Designing a helical minibinder against a HepT-like protein

The target is a HepT-like domain-containing protein from Spirochaetota. The binder covers a largely helical surface on which hydrophobic patches lie among charged side chains, several of them arginines. All structures and effects on binding described here are computed, not measured.

Target sequence: MSAREEAALLVTEIRRSLAVLDRIELFYDEHAAPGESDEQRTTTRAIVIAETLVNYYTCLETVFFRISQYFENHLASDRSHTDLLDRMVLSIPNTRPRVIGDATHHALRELLRFRHFKRYYFEFDYDWDRLDFLRKKLSDARGSVRAELDAFIVALEAIAADS

Starting binder, 81 residues: DDEFDKLIDEFRRLVKKLANGNLDPDEFRKVMKELSEVMDKLYDLTDDISSNSDKFKELFDAYQAFQDVFLEAFEAFRKRR

Modelled complex:
Amino acid sequence: MSAREEAALLVTEIRRSLAVLDRIELFYDEHAAPGESDEQRTTTRAIVIAETLVNYYTCLETVFFRISQYFENHLASDRSHTDLLDRMVLSIPNTRPRVIGDATHHALRELLRFRHFKRYYFEFDYDWDRLDFLRKKLSDARGSVRAELDAFIVALEAIAADS
Amino acid sequence: DDEFDKLIDEFRRLVKKLANGNLDPDEFRKVMKELSEVMDKLYDLTDDISSNSDKFKELFDAYQAFQDVFLEAFEAFRKRR
Repeated sequence: MSAREEAALLVTEIRRSLAVLDRIELFYDEHAAPGESDEQRTTTRAIVIAETLVNYYTCLETVFFRISQYFENHLASDRSHTDLLDRMVLSIPNTRPRVIGDATHHALRELLRFRHFKRYYFEFDYDWDRLDFLRKKLSDARGSVRAELDAFIVALEAIAADS
Repeated sequence: DDEFDKLIDEFRRLVKKLANGNLDPDEFRKVMKELSEVMDKLYDLTDDISSNSDKFKELFDAYQAFQDVFLEAFEAFRKRR
């Protein structure tokens, strides 16, 4: 398979994941975004918010995974298994530009941390202050991540065209 | 690997339970708890697996199917409330 064909496949997979992200964002706006009264702060609503936050991050993680697989497949094995999100802020010389900016990375890191700690919330006893904090982080990431990924796709297509 | 296959089958079974759409709030919470536990175990099994694993791809495919079902199941649940 040619470099151009491989890049086109990667772009297709990224765009498919971004279409899924669009659906998660619509669901979030309808069912999980801030604005509820204190009476509406039920356990069921907290579950929906928490799962939507995790779904948002996990969808982006699949994008980052496919980018890493395309560009970084030849890295040493001990480095290929660590800190996928952290690698997306790095420009890798002669390989690929950075995928996301520092502000996006900061916001997404908090969502990833929540996914790791979510397993410790026995009986879905989520802290509403924590959920509000994470809702803000999702809002921060939404403000920038789409433009950053669009720019990355343009760069990817340019790299493949020069092959 | 038998453990991964069993967990993926259980995950898909729970997703189908959501898709049937007639869960009361307690049943919804129970299914979401079971899904969360299965997903945690799947992540623990795949945390160190390289990018070339067919199992990692299978997990992502199952998760995308869950996202679709979750959206539809919640809409049905919301209309009853």

Two binder helices form the starting interface. Helix 2 runs past target I47, R115, K118 and R119, while helix 3 lays aromatic side chains against target F65, T58, V48 and F27. Each mutant is built from the running best and compared with it.

Mutant 1. For F28S/K33W/L71S, the model expects binding to fall. Originally, F28 and K33 in helix 2 graze target I47 and rest on target F124, respectively, while L71 in helix 3 meets target F27. The mutant cannot be placed reliably. Replacing two hydrophobic residues with serine may contribute, but no change is isolated.

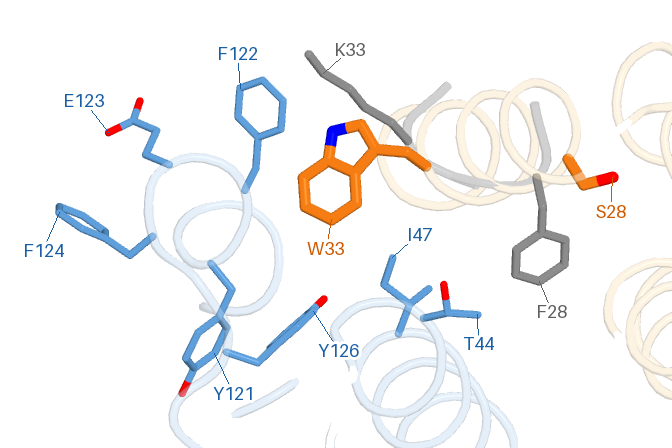
Binder changes K33W and F28S near target I47 and F124, with old side chains gray, new ones orange and target residues blue. Dashes in these pictures mark polar contacts in a single prediction; some don't hold up in repeat predictions, and the text doesn't count them.

Mutant 2. The F28K/N52Y/E75Y change is predicted to hurt binding. Beforehand, F28 and the loop residue N52 only brush the target, and E75 in helix 3 hydrogen-bonds to target H31. Again no dependable pose emerges, so the cause stays open.

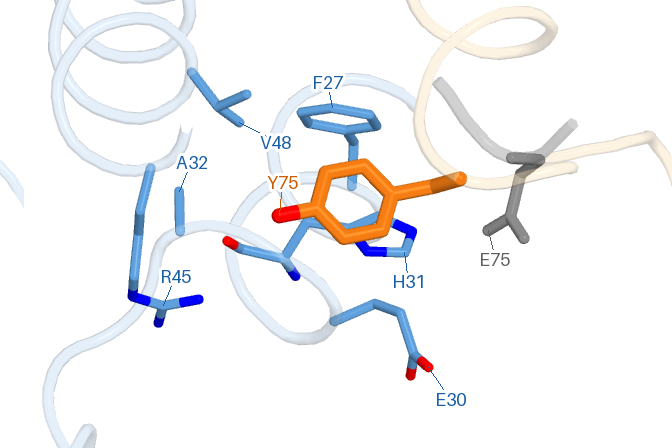
E75Y, overlaid on the earlier pose, near target F27 and H31.

Mutant 3. With R29M/K33Q, the modelled complex holds about as well as before. Both helix 2 positions keep their partners, target I47 and F124 respectively, and methionine also reaches F124. The two positive charges appear dispensable here. The starting design remains the running best.

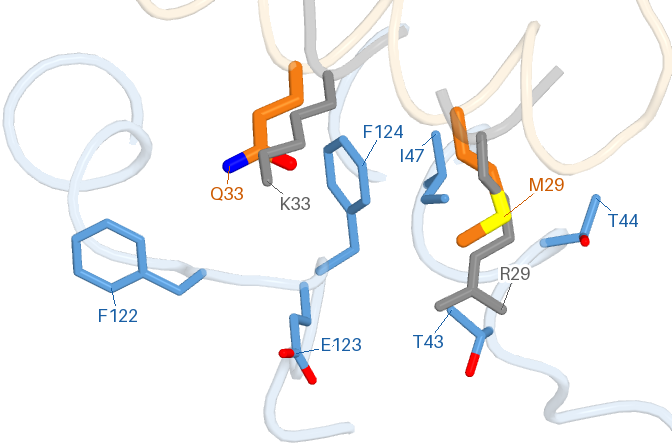
R29M and K33Q beside target I47 and F124.

Mutant 4. For D48Y, the model expects binding to fall. This helix 2 aspartate has no lasting target contact, yet tyrosine leaves the pose uncertain. The contacts offer no explanation.

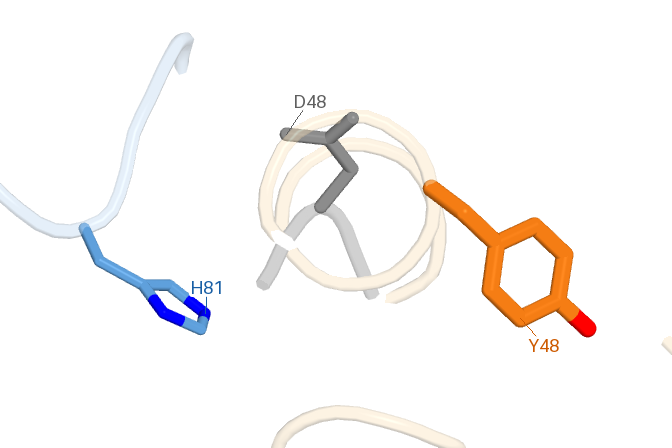
D48Y near target H81.

Mutant 5. The K57T change is predicted to help binding. In helix 3, lysine makes no steady contact, whereas threonine lightly touches target F65, R66 and Q69. Binder Y43 also gains a hydrogen bond to target R115. Removing a positive charge near R66 may be the benefit. K57T is carried forward.

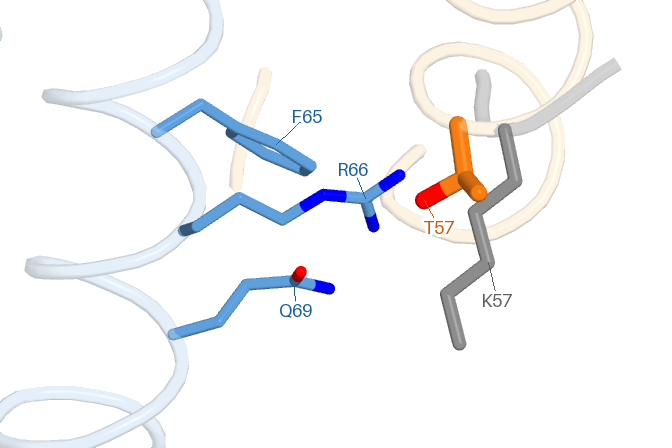
K57T beside target F65, R66 and Q69.

Mutant 6. Owing to Y43R, the predicted complex weakens. The helix 2 tyrosine lies against target H81 and R115 and hydrogen-bonds to the latter. Arginine bonds to target T58 but brings its positive charge close to R115, which is probably unfavorable.

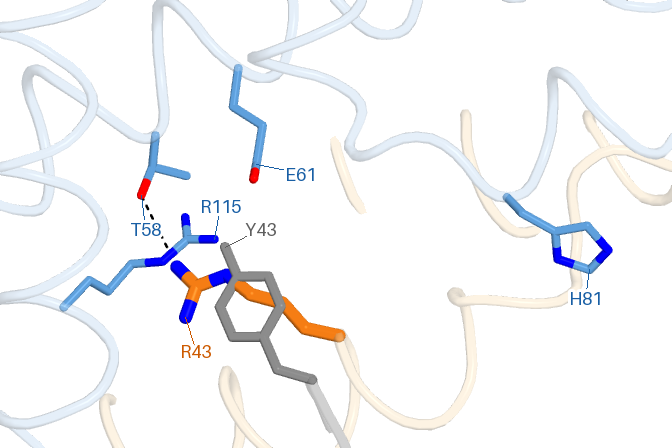
Y43R among target T58, E61, H81 and R115.

Mutant 7. For F56S/Q67F/F70I, all in helix 3, the model expects binding to fall. Position 56 trades target F65 and H81 for Q69. Position 67 gives up a hydrogen bond to the backbone of target N55 and settles against V20, T58 and C59. Position 70 loses target F27, V48 and E51. The pose shifts, and the new ring apparently cannot compensate for the two removed.

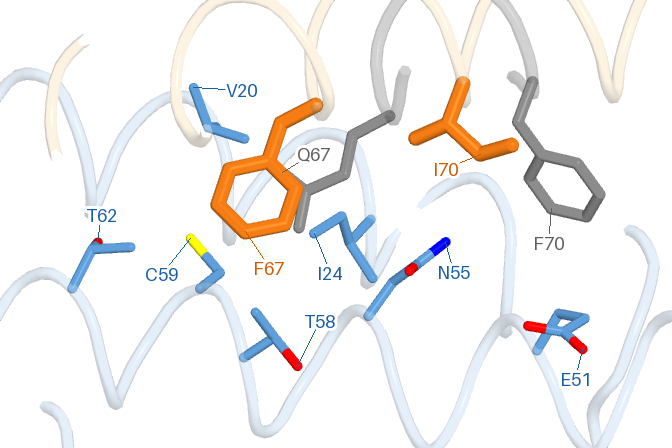
Q67F and F70I near target V20, E51, N55, T58 and C59.

Mutant 8. The D68E/F74L change in helix 3 is predicted to help binding. Position 68 loses its salt bridge to target R23, while leucine at 74 keeps target F27 and V48 and exchanges H31 for E51. The binder shifts, bringing its F60, Y63 and Q67 against target R66, T62 and V20, respectively. This new seating may explain the gain, though neither change can be credited alone. Both are kept.

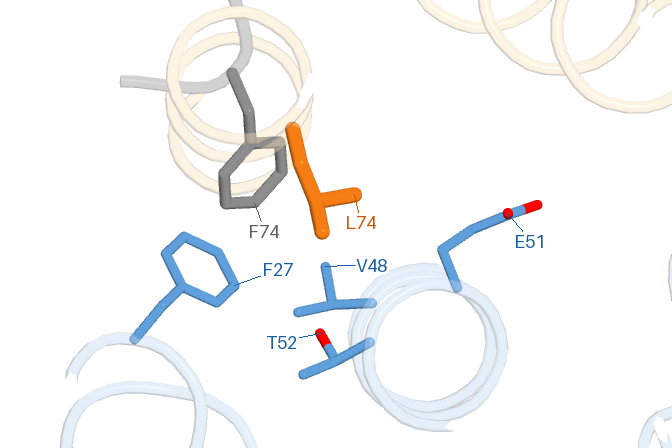
F74L beside target F27, V48 and E51, with the old binder overlaid on the new pose.

Mutant 9. Owing to S53P, the predicted complex strengthens greatly. Serine skims target Q69 and proline has no steady contact, so the effect is probably indirect. Proline suits the beginning of a helix and may fix the start of helix 3. The binder moves: its M39 meets target T58 and R115, and its D40 forms a salt bridge with R115. This becomes the running best.

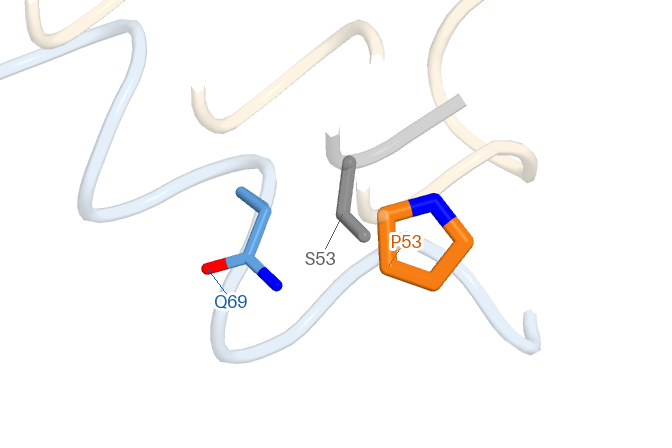
S53P near target Q69.

Mutant 10. For P25L/Y43R, both in helix 2, the model expects binding to fall. Leucine adds only a faint touch on target I47. In the running best, Y43 sits among target E61, D83, L84 and L112, hydrogen-bonding to D83 and the backbone of L85. Arginine replaces all this with a salt bridge to E61, again near the positive R115, and the pose shifts. The lost tyrosine is the likelier cause.

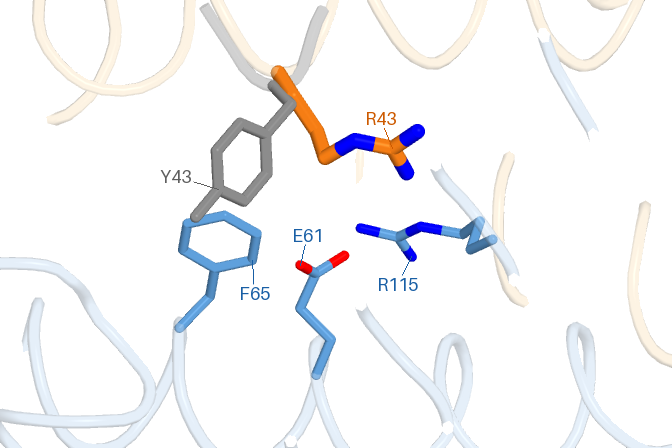
Y43R near target E61, F65 and R115, with the old binder overlaid on the new pose.

Mutant 11. The M39Q/Q67N change is predicted to hurt binding severely. In helix 2, methionine's packing on target T58 and R115 gives way to a hydrogen bond with K118. In helix 3, the shorter asparagine still bonds to target N55 but no longer reaches V20 or C59. The pose shifts, and binder D40 loses its bridge to target R115. Polar contacts seem a poor substitute for the lost packing.

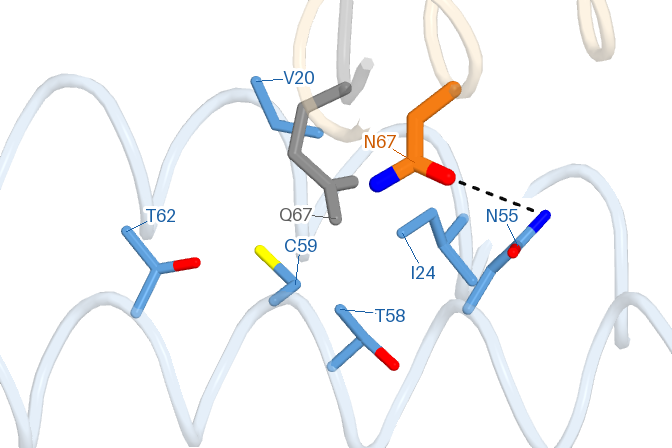
Q67N near target V20, N55 and C59.

Mutant 12. Owing to D47I/Y63E, the predicted complex weakens greatly. Binder position 47, in helix 2, loses its salt bridge to target R87. Y63, in helix 3, covers target T58, E61, T62 and F65 and hydrogen-bonds to E61. Glutamate scarcely touches this patch and may be repelled by E61. Either change could be costly.

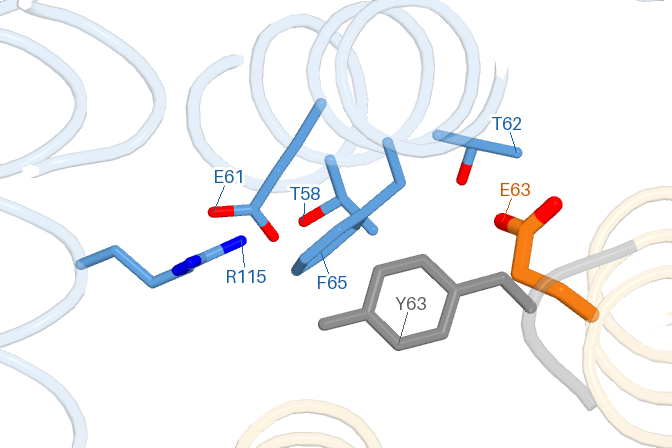
Y63E beside target T58, E61, T62 and F65.

Mutant 13. For F28K/Y63N/F70T, the model expects binding to fall steeply. Position 28 loses a faint contact with target E51. Asparagine at 63 leaves the tyrosine's patch for target N55, and threonine at 70 meets target V48 instead of E51 and N55. The binder adopts a different pose, plausibly because two rings that seat helix 3 are gone.

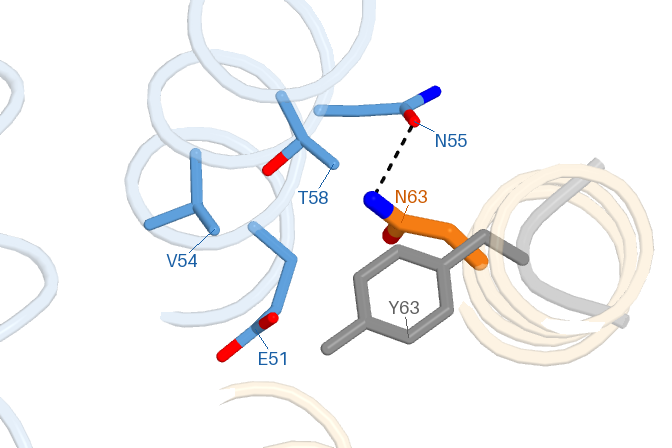
Y63N near target N55 and T58, with the old binder overlaid on the new pose.

Mutant 14. The L59T/F70Y change in helix 3 is predicted to hurt binding severely. Threonine loses leucine's contact with target F65. Tyrosine retains target E51 and N55 and adds a hydrogen bond to the E51 backbone, but the pose shifts and binder Y43 loses its bond to target D83. Uncovering F65, accommodating the hydroxyl, or both may be responsible.

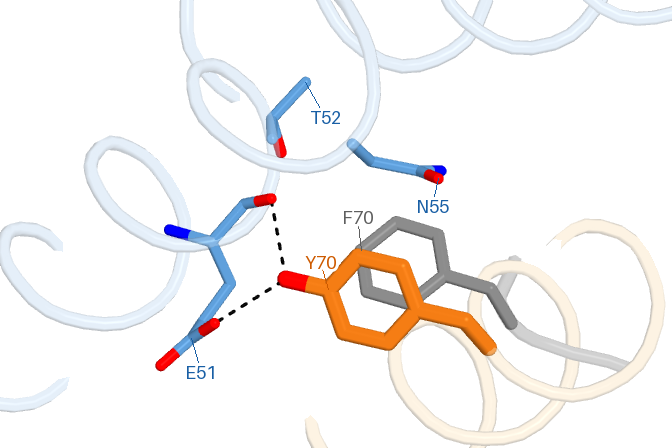
F70Y beside target E51, T52 and N55.

Mutant 15. Owing to K33Q/S50A/F60I, the predicted complex strengthens. Glutamine stays against target R119, though without lysine's backbone hydrogen bond, and loop position 50 still just brushes target N73. Isoleucine at 60 keeps target R66 and exchanges E13 and T62 for F65. Binder E37, T57 and Q64 gain polar links to target R119, Q69 and R66, respectively. Less positive charge beside R119 and more cover for F65 could both help. All three changes are kept.

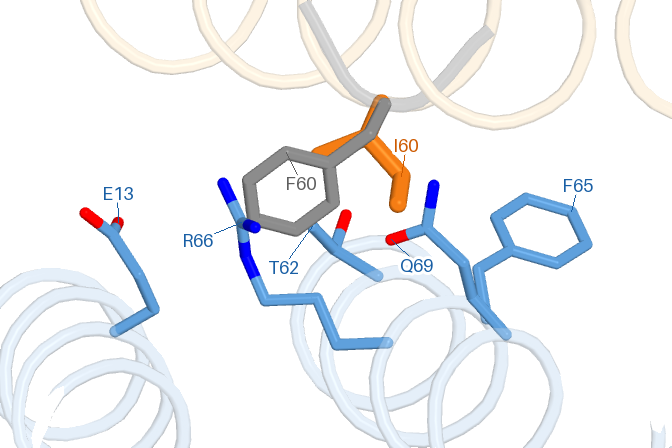
F60I among target E13, T62, F65 and R66.

Mutant 16. For Y43R on this new background, the model expects binding to fall. Arginine forms salt bridges with target E61 and D83, but loses L84 and the bond to the L85 backbone, and approaches target R109 and R115. Despite its acids, this pocket seems to prefer a neutral ring.

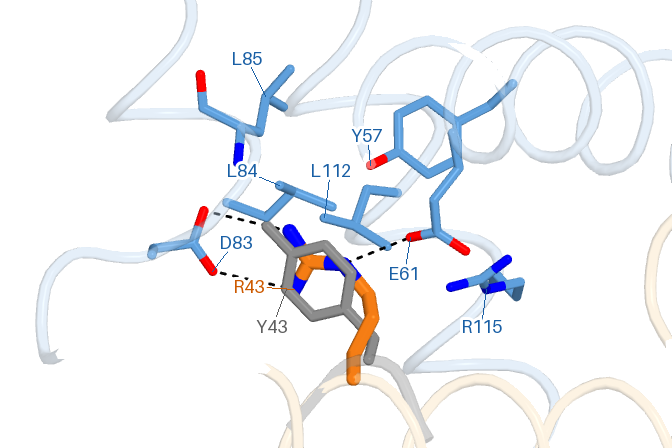
Y43R among target E61, D83, L84, L85, L112 and R115.

Mutant 17. The E75F change is predicted to hurt binding. Both side chains rest on target F27 from helix 3, so the ring gains no partner, while binder E68 loses a salt bridge to target R16. The local contacts do not explain the decline.

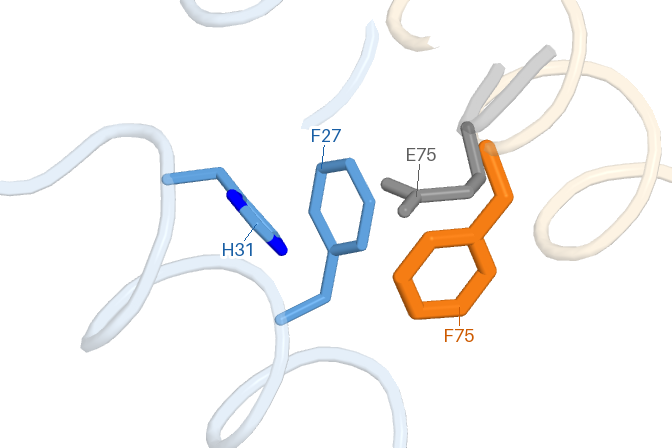
E75F beside target F27 and H31.

Mutant 18. Owing to Y63L, the predicted complex weakens. Leucine keeps target T62 and F65 but loses T58 and E61, including the hydrogen bond. Several helix 2 contacts with target K118 and R119 also disappear. Hydrophobicity alone appears insufficient at this position.

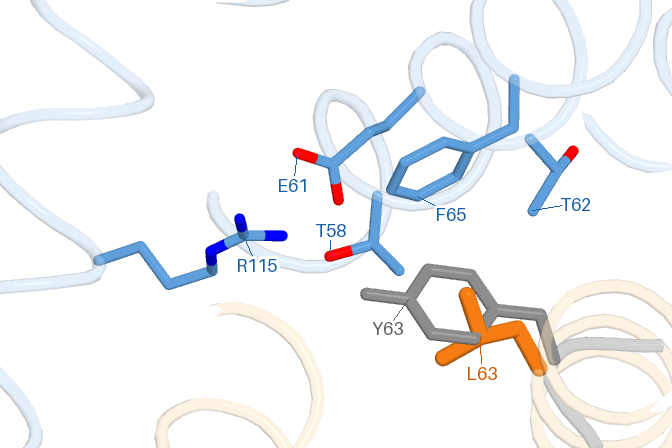
Y63L beside target T58, E61, T62 and F65.

The best design overall is mutant 15, which carries K33Q/S50A/S53P/K57T/F60I/D68E/F74L. Its interface is modelled with confidence, and it is predicted to bind far better than the starting design.

Final binder: DDEFDKLIDEFRRLVKKLANGNLDPDEFRKVMQELSEVMDKLYDLTDDIASNPDKFTELIDAYQAFQEVFLEALEAFRKRR

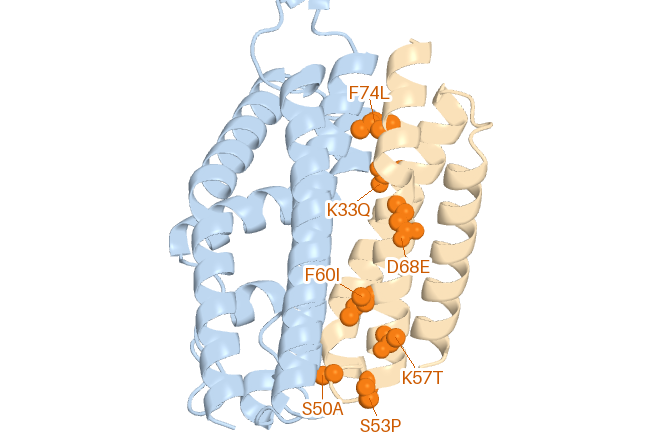
The whole final complex, with the target pale blue, the binder pale orange and side chains that differ from the start as orange spheres.

The predictions favor a binder built around two tyrosines, each combining packing with hydrogen bonding: Y43 in the pocket formed by target E61, D83, L84 and L112, and Y63 across target T58, E61, T62 and F65. Hydrophobic side chains surround them. Binder F56, L59 and I60 cover target F65, M39 meets target T58 and R115, F70 lies on target E51 and N55, and L71, L74 and F77 cover the patch around target F27 and V48. Binder Q67 reaches target V20 and C59. Most of these supporting positions were varied only in combination, so their individual importance is less certain.

The modelled interface also pairs binder acids E37, D40, D47 and E68 with target R119, R115, R87 and R16, respectively. Proline is favored at binder position 53, and threonine over lysine at 57. The predictions argue against arginine at 43, smaller side chains at 63, added rings at 48 or 75, and trading hydrophobic packing for isolated polar contacts.